# A nanobody against a helical face of a UPF0235 protein

The surface this nanobody covers is formed by the end of one helix, the short loop that follows it, and one flank of the C-terminal helix. It mixes charged side chains with nonpolar patches and exposed backbone. The target is the UPF0235 protein SAMN05428979_3401 from Alphaproteobacteria, or possibly one domain of it.

Target sequence: MNARSPRPFEQVAGGGLRLRVRVTPKAAHDRVDGVVTRDDGLCVLKLRVRAVPDKGAANRAVIAFVARLLGLPKRDVRLVSGAAARVKLLELDADAQELAARLCSICDRAG

Starting nanobody (VHH): DVQLQASGGGSVQAGGSLRLSCVASQNLSDIWSVGWYRQVPGSQRERVALIVDGITFYAGSVEGRFTISRDNAKNSIYLQMNNLKPEDSAVYYCRARDDDVYWGQGTQVTVSS

Modelled complex:
Amino acid sequence: MNARSPRPFEQVAGGGLRLRVRVTPKAAHDRVDGVVTRDDGLCVLKLRVRAVPDKGAANRAVIAFVARLLGLPKRDVRLVSGAAARVKLLELDADAQELAARLCSICDRAG
Amino acid sequence: DVQLQASGGGSVQAGGSLRLSCVASQNLSDIWSVGWYRQVPGSQRERVALIVDGITFYAGSVEGRFTISRDNAKNSIYLQMNNLKPEDSAVYYCRARDDDVYWGQGTQVTVSS
Repeated sequence: MNARSPRPFEQVAGGGLRLRVRVTPKAAHDRVDGVVTRDDGLCVLKLRVRAVPDKGAANRAVIAFVARLLGLPKRDVRLVSGAAARVKLLELDADAQELAARLCSICDRAG
Repeated sequence: DVQLQASGGGSVQAGGSLRLSCVASQNLSDIWSVGWYRQVPGSQRERVALIVDGITFYAGSVEGRFTISRDNAKNSIYLQMNNLKPEDSAVYYCRARDDDVYWGQGTQVTVSS
């Protein structure tokens, strides 16, 4: 039996979504690794990205990868917190219903 | 690069039906979102119907009256519009999305009272 799990995203006022990701850099390929719910109930989408050692490279790679997953221009994927952290909060400035459906599909396939 | 061509618009009296078609230049099987949008001059283009990874969504104003479908064998997306109302008059655009977005050229729908 699987209880309904929380999702790593939520709709924001004024449209769009916020998406929580946990990032593993230095991977061979950009990839979705799955979803994890932390002990505090916070749900994050696990990603790995190809990254260089440059400070901003992981952040730029995450933005680019998420933009590609969702068919968005990079300017519509904004890093709003966690620039120096593995868990990052992204804001997605696009149709929330369409993006939520896509993200649910991605999460379900990763689970 | 995917090119989309929309057709099937026209004039109809209120209560009537129309079926819009959108033919893609390439295979749609890797496209995760297809949809129909509409625009009245002076307004933003609004979402009418989507299929996202096989799940359909409709704008509240058209739910129960419109049906979106896709036929990957024919590289086609359809919008069946029943019980049309004057407020459904607009230019209708099909759209496909994968890691990029592709828009069709519009087809005019005009519903007279």

Numbering runs sequentially along each chain and follows no antibody scheme. All structures and binding outcomes here are computed, not measured.

At the start, the binder's CDR1 lays W32 against target L70, E98 and R102, while S33 hydrogen-bonds to E98. In CDR2, L50, V52 and F57 cover the target helix from Q97 to R102, and D53 engages target R102 and S105. Framework R47 reaches target D95 and Q97. In CDR3, R95 and R97 form salt bridges with target E98, while R97 and D98 hydrogen-bond to the backbone of target G71.

Substitutions are always in the binder. Each mutant is built from and compared with the parent, meaning the best design so far.

## T56I

With T56I, predicted binding stays level. Neither threonine nor isoleucine makes steady contact with the target from this CDR2 position, so trading a hydroxyl for more hydrocarbon has little to act on. The parent keeps T56.

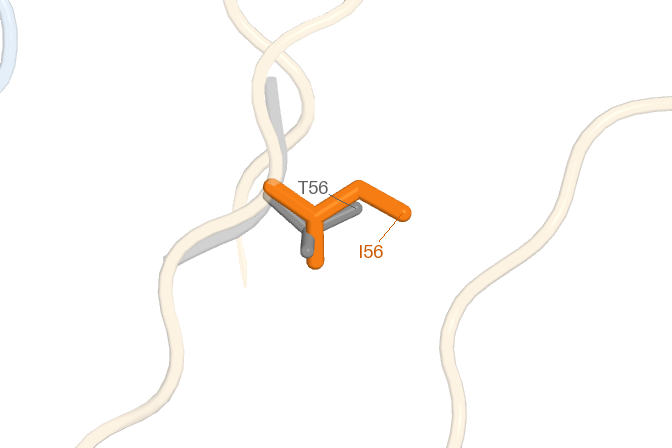
T56I, with no target residue near enough to draw; in the close-ups, old side chains are gray, new ones orange and target residues blue. Throughout, dashed lines are the polar contacts of just the one model drawn; some don't hold up in repeat predictions, and the text doesn't count them.

## R95Y/D100L

Predicted binding strength for R95Y/D100L is far below the parent's, and the mutant cannot be placed reliably on the target. In the parent, R95 forms a salt bridge with target E98, whereas D100 only grazes target G71. Tyrosine cannot supply the positive charge, which makes R95Y the likelier culprit, though the pair does not separate the effects. Both are discarded.

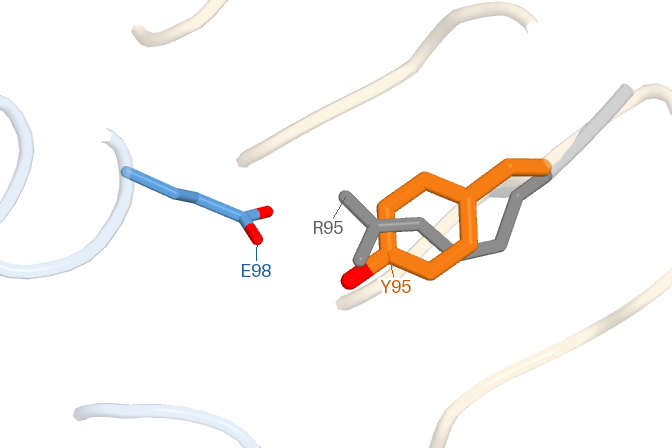
R95Y beside target E98, with the mutant superposed on the parent's pose.

## V52H/D99Y

V52H/D99Y is probably a severe impairment, and it yields no dependable binding mode. The parent's V52 nestles among target E98, A101 and R102, while D99 merely brushes target R68 and G71. A larger, polar histidine may not fit where the valine sits, but the new tyrosine could also contribute. The parent is unchanged.

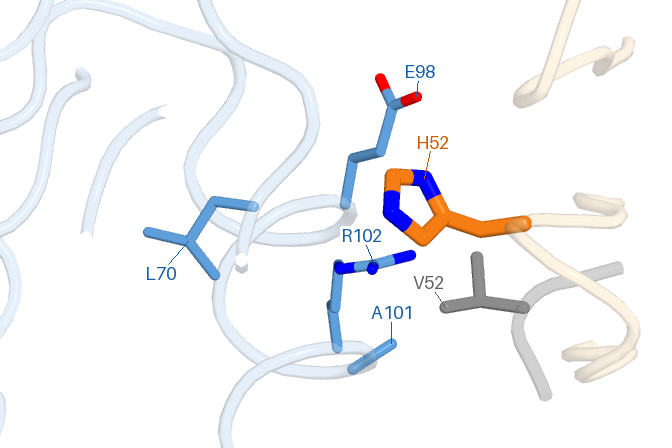
V52H among target L70, E98, A101 and R102.

## F57S

F57S is expected to bind much more weakly than the parent. The phenylalanine ring in CDR2 lies over target Q97 and A101, and with serine there the complex has no well-defined arrangement. This single substitution suggests that covering that stretch of helix matters, and that a small polar side chain cannot do it. F57 stays.

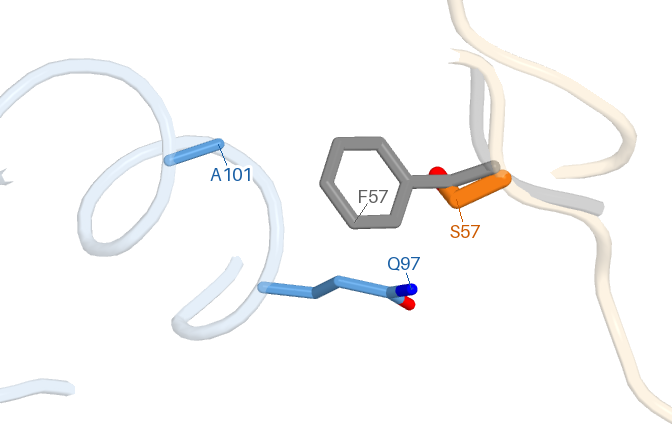
F57S next to target Q97 and A101.

## D98S/D99N

The calculation for D98S/D99N gives improved binding. In CDR3, S98 keeps the backbone-to-backbone hydrogen bond that D98 made with target G71, and N99 skims target R68 and G71 much as D99 did. The contacts therefore do not explain the gain. Removing neighbouring negative charges might ease repulsion within the loop, but that is conjecture. This mutant becomes the parent.

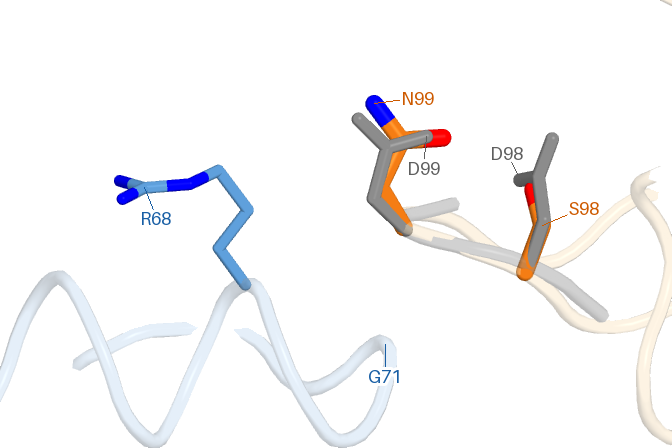
D98S/D99N near target R68 and G71.

## D30G/N99S

For D30G/N99S, predicted affinity is lower than the parent's. Position 30 in CDR1 has no lasting target contact as either residue. S99 now rests against target L72, and the surrounding interface shifts. Binder W32 gains a hydrogen bond to the target's G71 backbone but leaves L70, binder R97 loses its own bond to G71, and binder F57 comes off target Q97.

The new contacts apparently do not repay those lost, though either substitution could drive the rearrangement. Neither is kept.

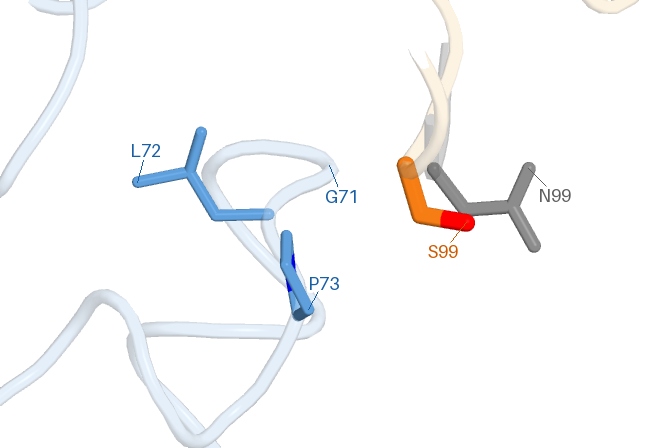
N99S with target G71, L72 and P73, the parent superposed on the mutant's pose.

## R97Q

With R97Q, predicted binding drops steeply and no reliable pose emerges. The binder's R97 links two parts of the site, hydrogen-bonding to the backbone of target G71 while lying against target E98 and pairing with its charge. Glutamine can donate hydrogen bonds, but it is shorter and neutral, so I infer that reach, charge or both are needed. The parent retains R97.

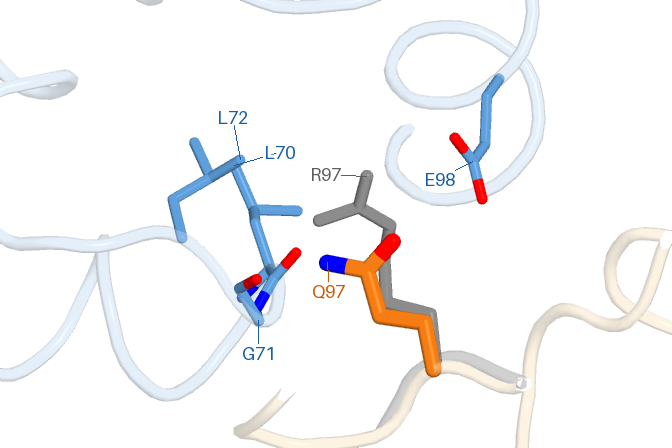
R97Q amid target L70, G71, L72 and E98, with the mutant overlaid on the parent's pose.

## W32M/R97Y

Modelled binding strength for W32M/R97Y falls far short of the parent's, with no trustworthy placement. Methionine offers less flat surface than the tryptophan that spans target L70, E98 and R102, and tyrosine cannot reproduce the salt bridge from R97 to target E98. Since replacing R97 alone was already very damaging, this says little about methionine at 32. Neither goes forward.

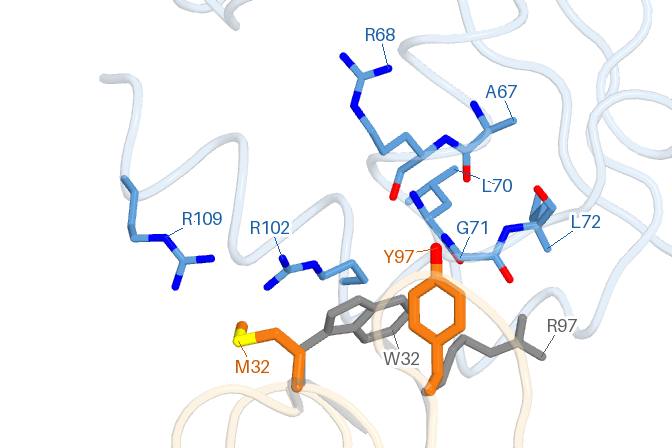
W32M/R97Y near target L70, G71, L72 and R102, with the mutant superposed on the parent's pose.

## F57I/R95M

F57I/R95M is a probable heavy loss, and its position on the target is uncertain. Isoleucine stays hydrophobic but lacks the ring that covers target Q97 and A101. Methionine keeps much of arginine's length but none of the charge that pairs with target E98. Either could account for the result, and the parent stands.

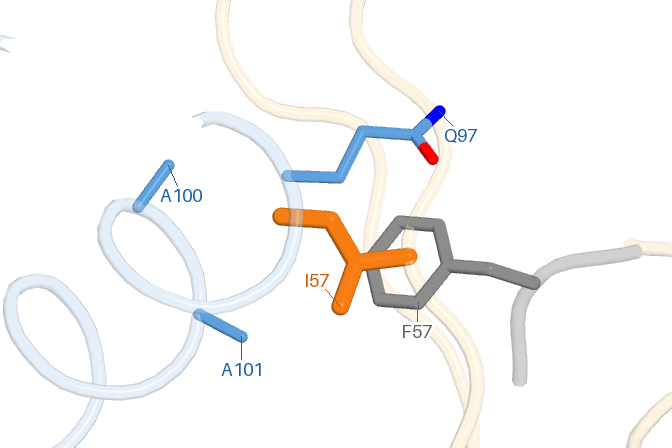
F57I beside target Q97, A100 and A101.

## I55K/N99D

I55K/N99D is predicted to bind more strongly than the parent. Position 55 in CDR2 makes no persistent target contact before or after, and the restored D99 has the same glancing approach to target R68 and G71 as N99.

Lysine may suit an exposed position better than isoleucine, and aspartate may benefit from the nearby target R68, but the contacts establish neither idea. This is the new parent, differing from the start by I55K/D98S.

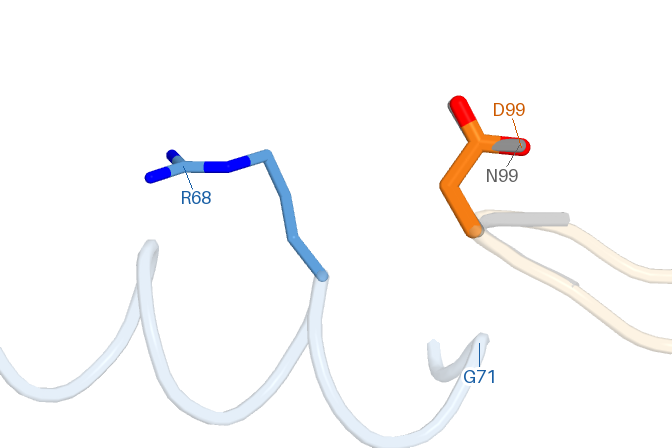
N99D near target R68 and G71.

## T56I/S98G

The model gives essentially unaltered binding for T56I/S98G. Position 56 again stays clear of the target, and G98 preserves the main-chain hydrogen bond to target G71. Because T56I was neutral earlier, the simplest reading is that the serine side chain is dispensable, as one would expect for a bond made by the backbone. The parent keeps T56 and S98.

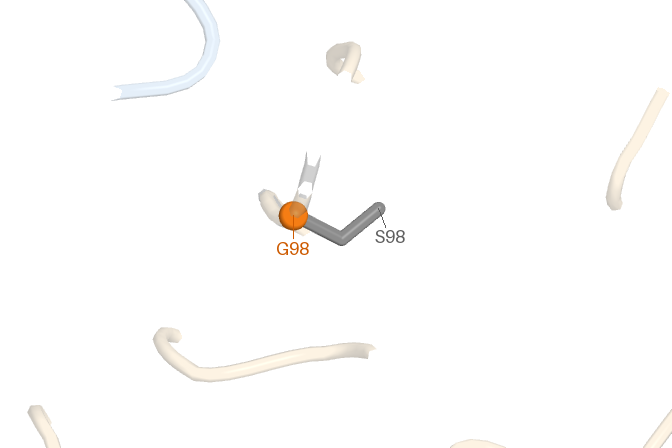
S98G, with no target residue close enough to be shown.

## L50V

The computed affinity of L50V is much lower than the parent's. Leucine at this CDR2 position reaches target E98, whereas valine, one carbon shorter, no longer holds any steady contact. Both are hydrophobic, so the cost probably comes from lost reach and looser packing around the glutamate. L50 is retained.

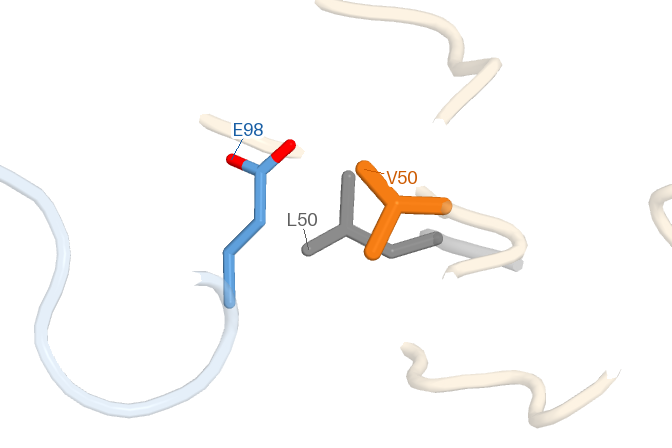
L50V and target E98.

## D100R

With D100R, predicted binding rises. Both side chains make only marginal contact with target G71, and no new salt bridge appears. The gain belongs to this one substitution, but the contacts do not account for it. Reversing the charge could favour the approach of CDR3 to target E98, or stabilise the loop itself. D100R joins I55K/D98S in the parent.

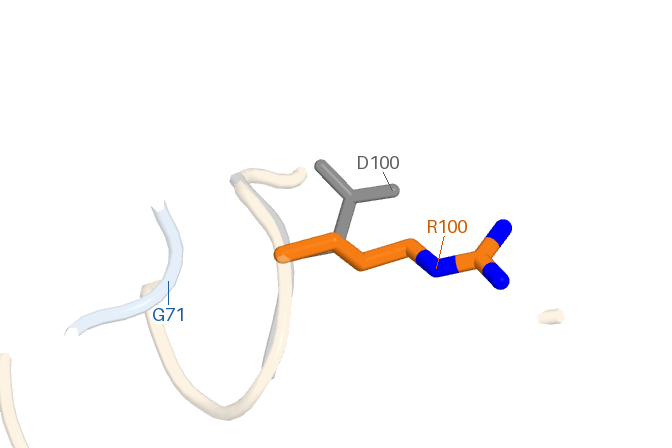
D100R near target G71.

## S33P/R95S

Predicted binding strength for S33P/R95S is far under the parent's, and no convincing complex forms in the model. Both original residues engage target E98, S33 through a hydrogen bond and close packing, R95 through a salt bridge. Proline has no donor and constrains CDR1, while serine at 95 is short and uncharged. Their shares of the damage cannot be separated, and both are dropped.

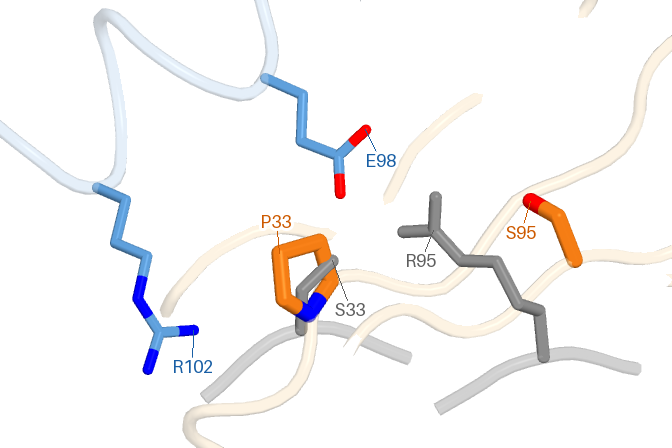
S33P/R95S with target E98 and R102.

## W32D

W32D is predicted to be a major impairment, leaving the binding mode unresolved. The indole normally covers target L70 and lies along E98 and R102. Aspartate removes that broad surface and brings a negative charge close to target E98. Any attraction to target R102 seems insufficient to compensate, and W32 stays.

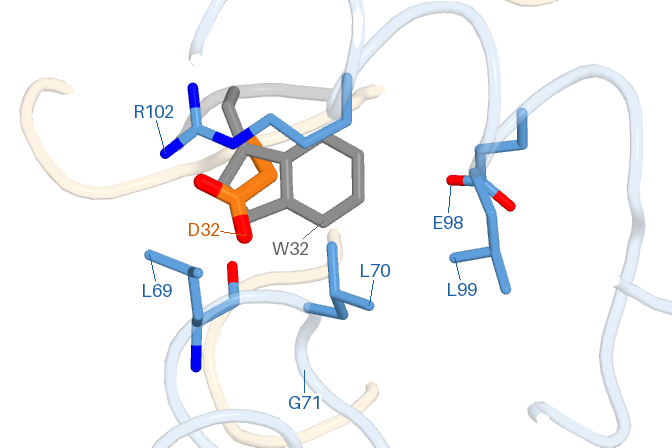
W32D among target L70, G71, E98 and R102, with the mutant overlaid on the parent's pose.

## F57Y/S98K

F57Y/S98K will presumably bind far more weakly than the parent. Y57 still meets target A101 but loses Q97, and K98 only brushes target G71, without the backbone hydrogen bond. Elsewhere, binder V52 comes away from target E98, while binder D53 gains a salt bridge to target R109.

This looks like a shift along the helix, for which the extra salt bridge is poor compensation. Either the added hydroxyl or the long lysine could be responsible, and neither is adopted.

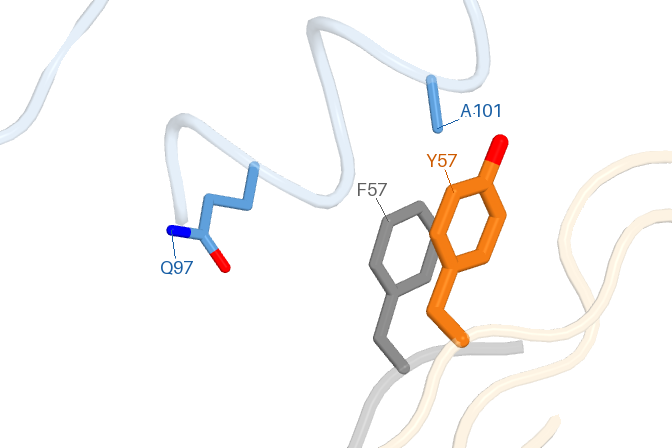
F57Y beside target Q97 and A101.

## R97Y/S98I

The calculation for R97Y/S98I gives greatly impaired binding and no secure placement. Tyrosine removes the arginine that joins target G71 to E98, in keeping with the other replacements of R97. Branched isoleucine might also disturb the backbone bond from position 98 to target G71, but that cannot be judged here. The parent remains as it was.

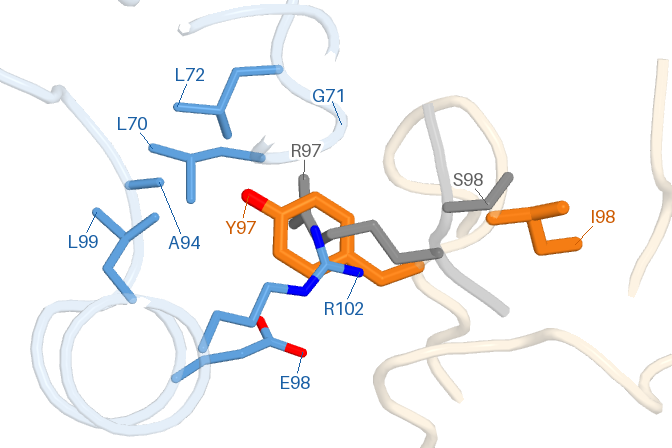
R97Y/S98I near target L70, G71, L72 and E98.

## The resulting design

The best design overall is I55K/D98S/D100R, predicted to bind far better than the starting nanobody through a confidently modelled interface. Its contacts are almost the same as at the start.

Final sequence: DVQLQASGGGSVQAGGSLRLSCVASQNLSDIWSVGWYRQVPGSQRERVALIVDGKTFYAGSVEGRFTISRDNAKNSIYLQMNNLKPEDSAVYYCRARSDRVYWGQGTQVTVSS

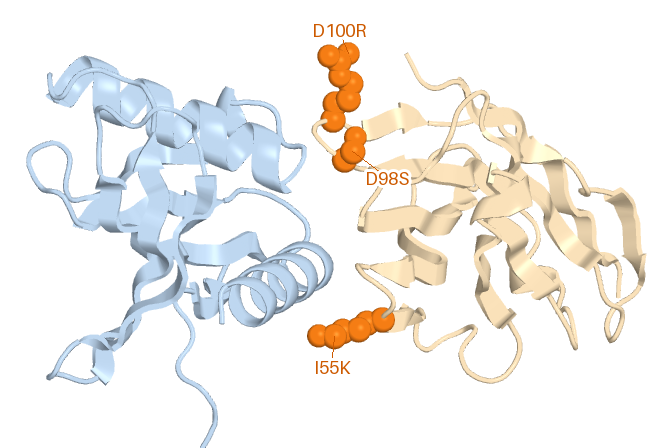
The final complex, with the target pale blue, the binder pale orange and the side chains of I55K/D98S/D100R as orange spheres.

## What this target wants from a binder

The predictions favour a binder built around target E98. Binder R97 supplies a long, positive side chain that also reaches the target's G71 backbone. R95 and S33 add a salt bridge and a hydrogen bond to the glutamate, and look worth keeping, although neither was changed alone.

Around these, the models favour closely fitted nonpolar side chains: a broad tryptophan at 32 over target L70, E98 and R102, a leucine at 50 long enough to reach E98, and phenylalanine at 57 over Q97 and A101. Compact V52 appears to suit its place too, on less direct evidence. Binder R47 and D53 provide complementary charges at the flanks, but were never varied.

At binder position 98, the predictions favour keeping the backbone bond to target G71, which serine and glycine both allow. The computed gains come from the margins, with R100 supported on its own and K55 and S98 only through paired substitutions. What the predictions argue against is shrinking the packing residues, removing the positive charges around target E98, or putting an acid in place of the binder's W32.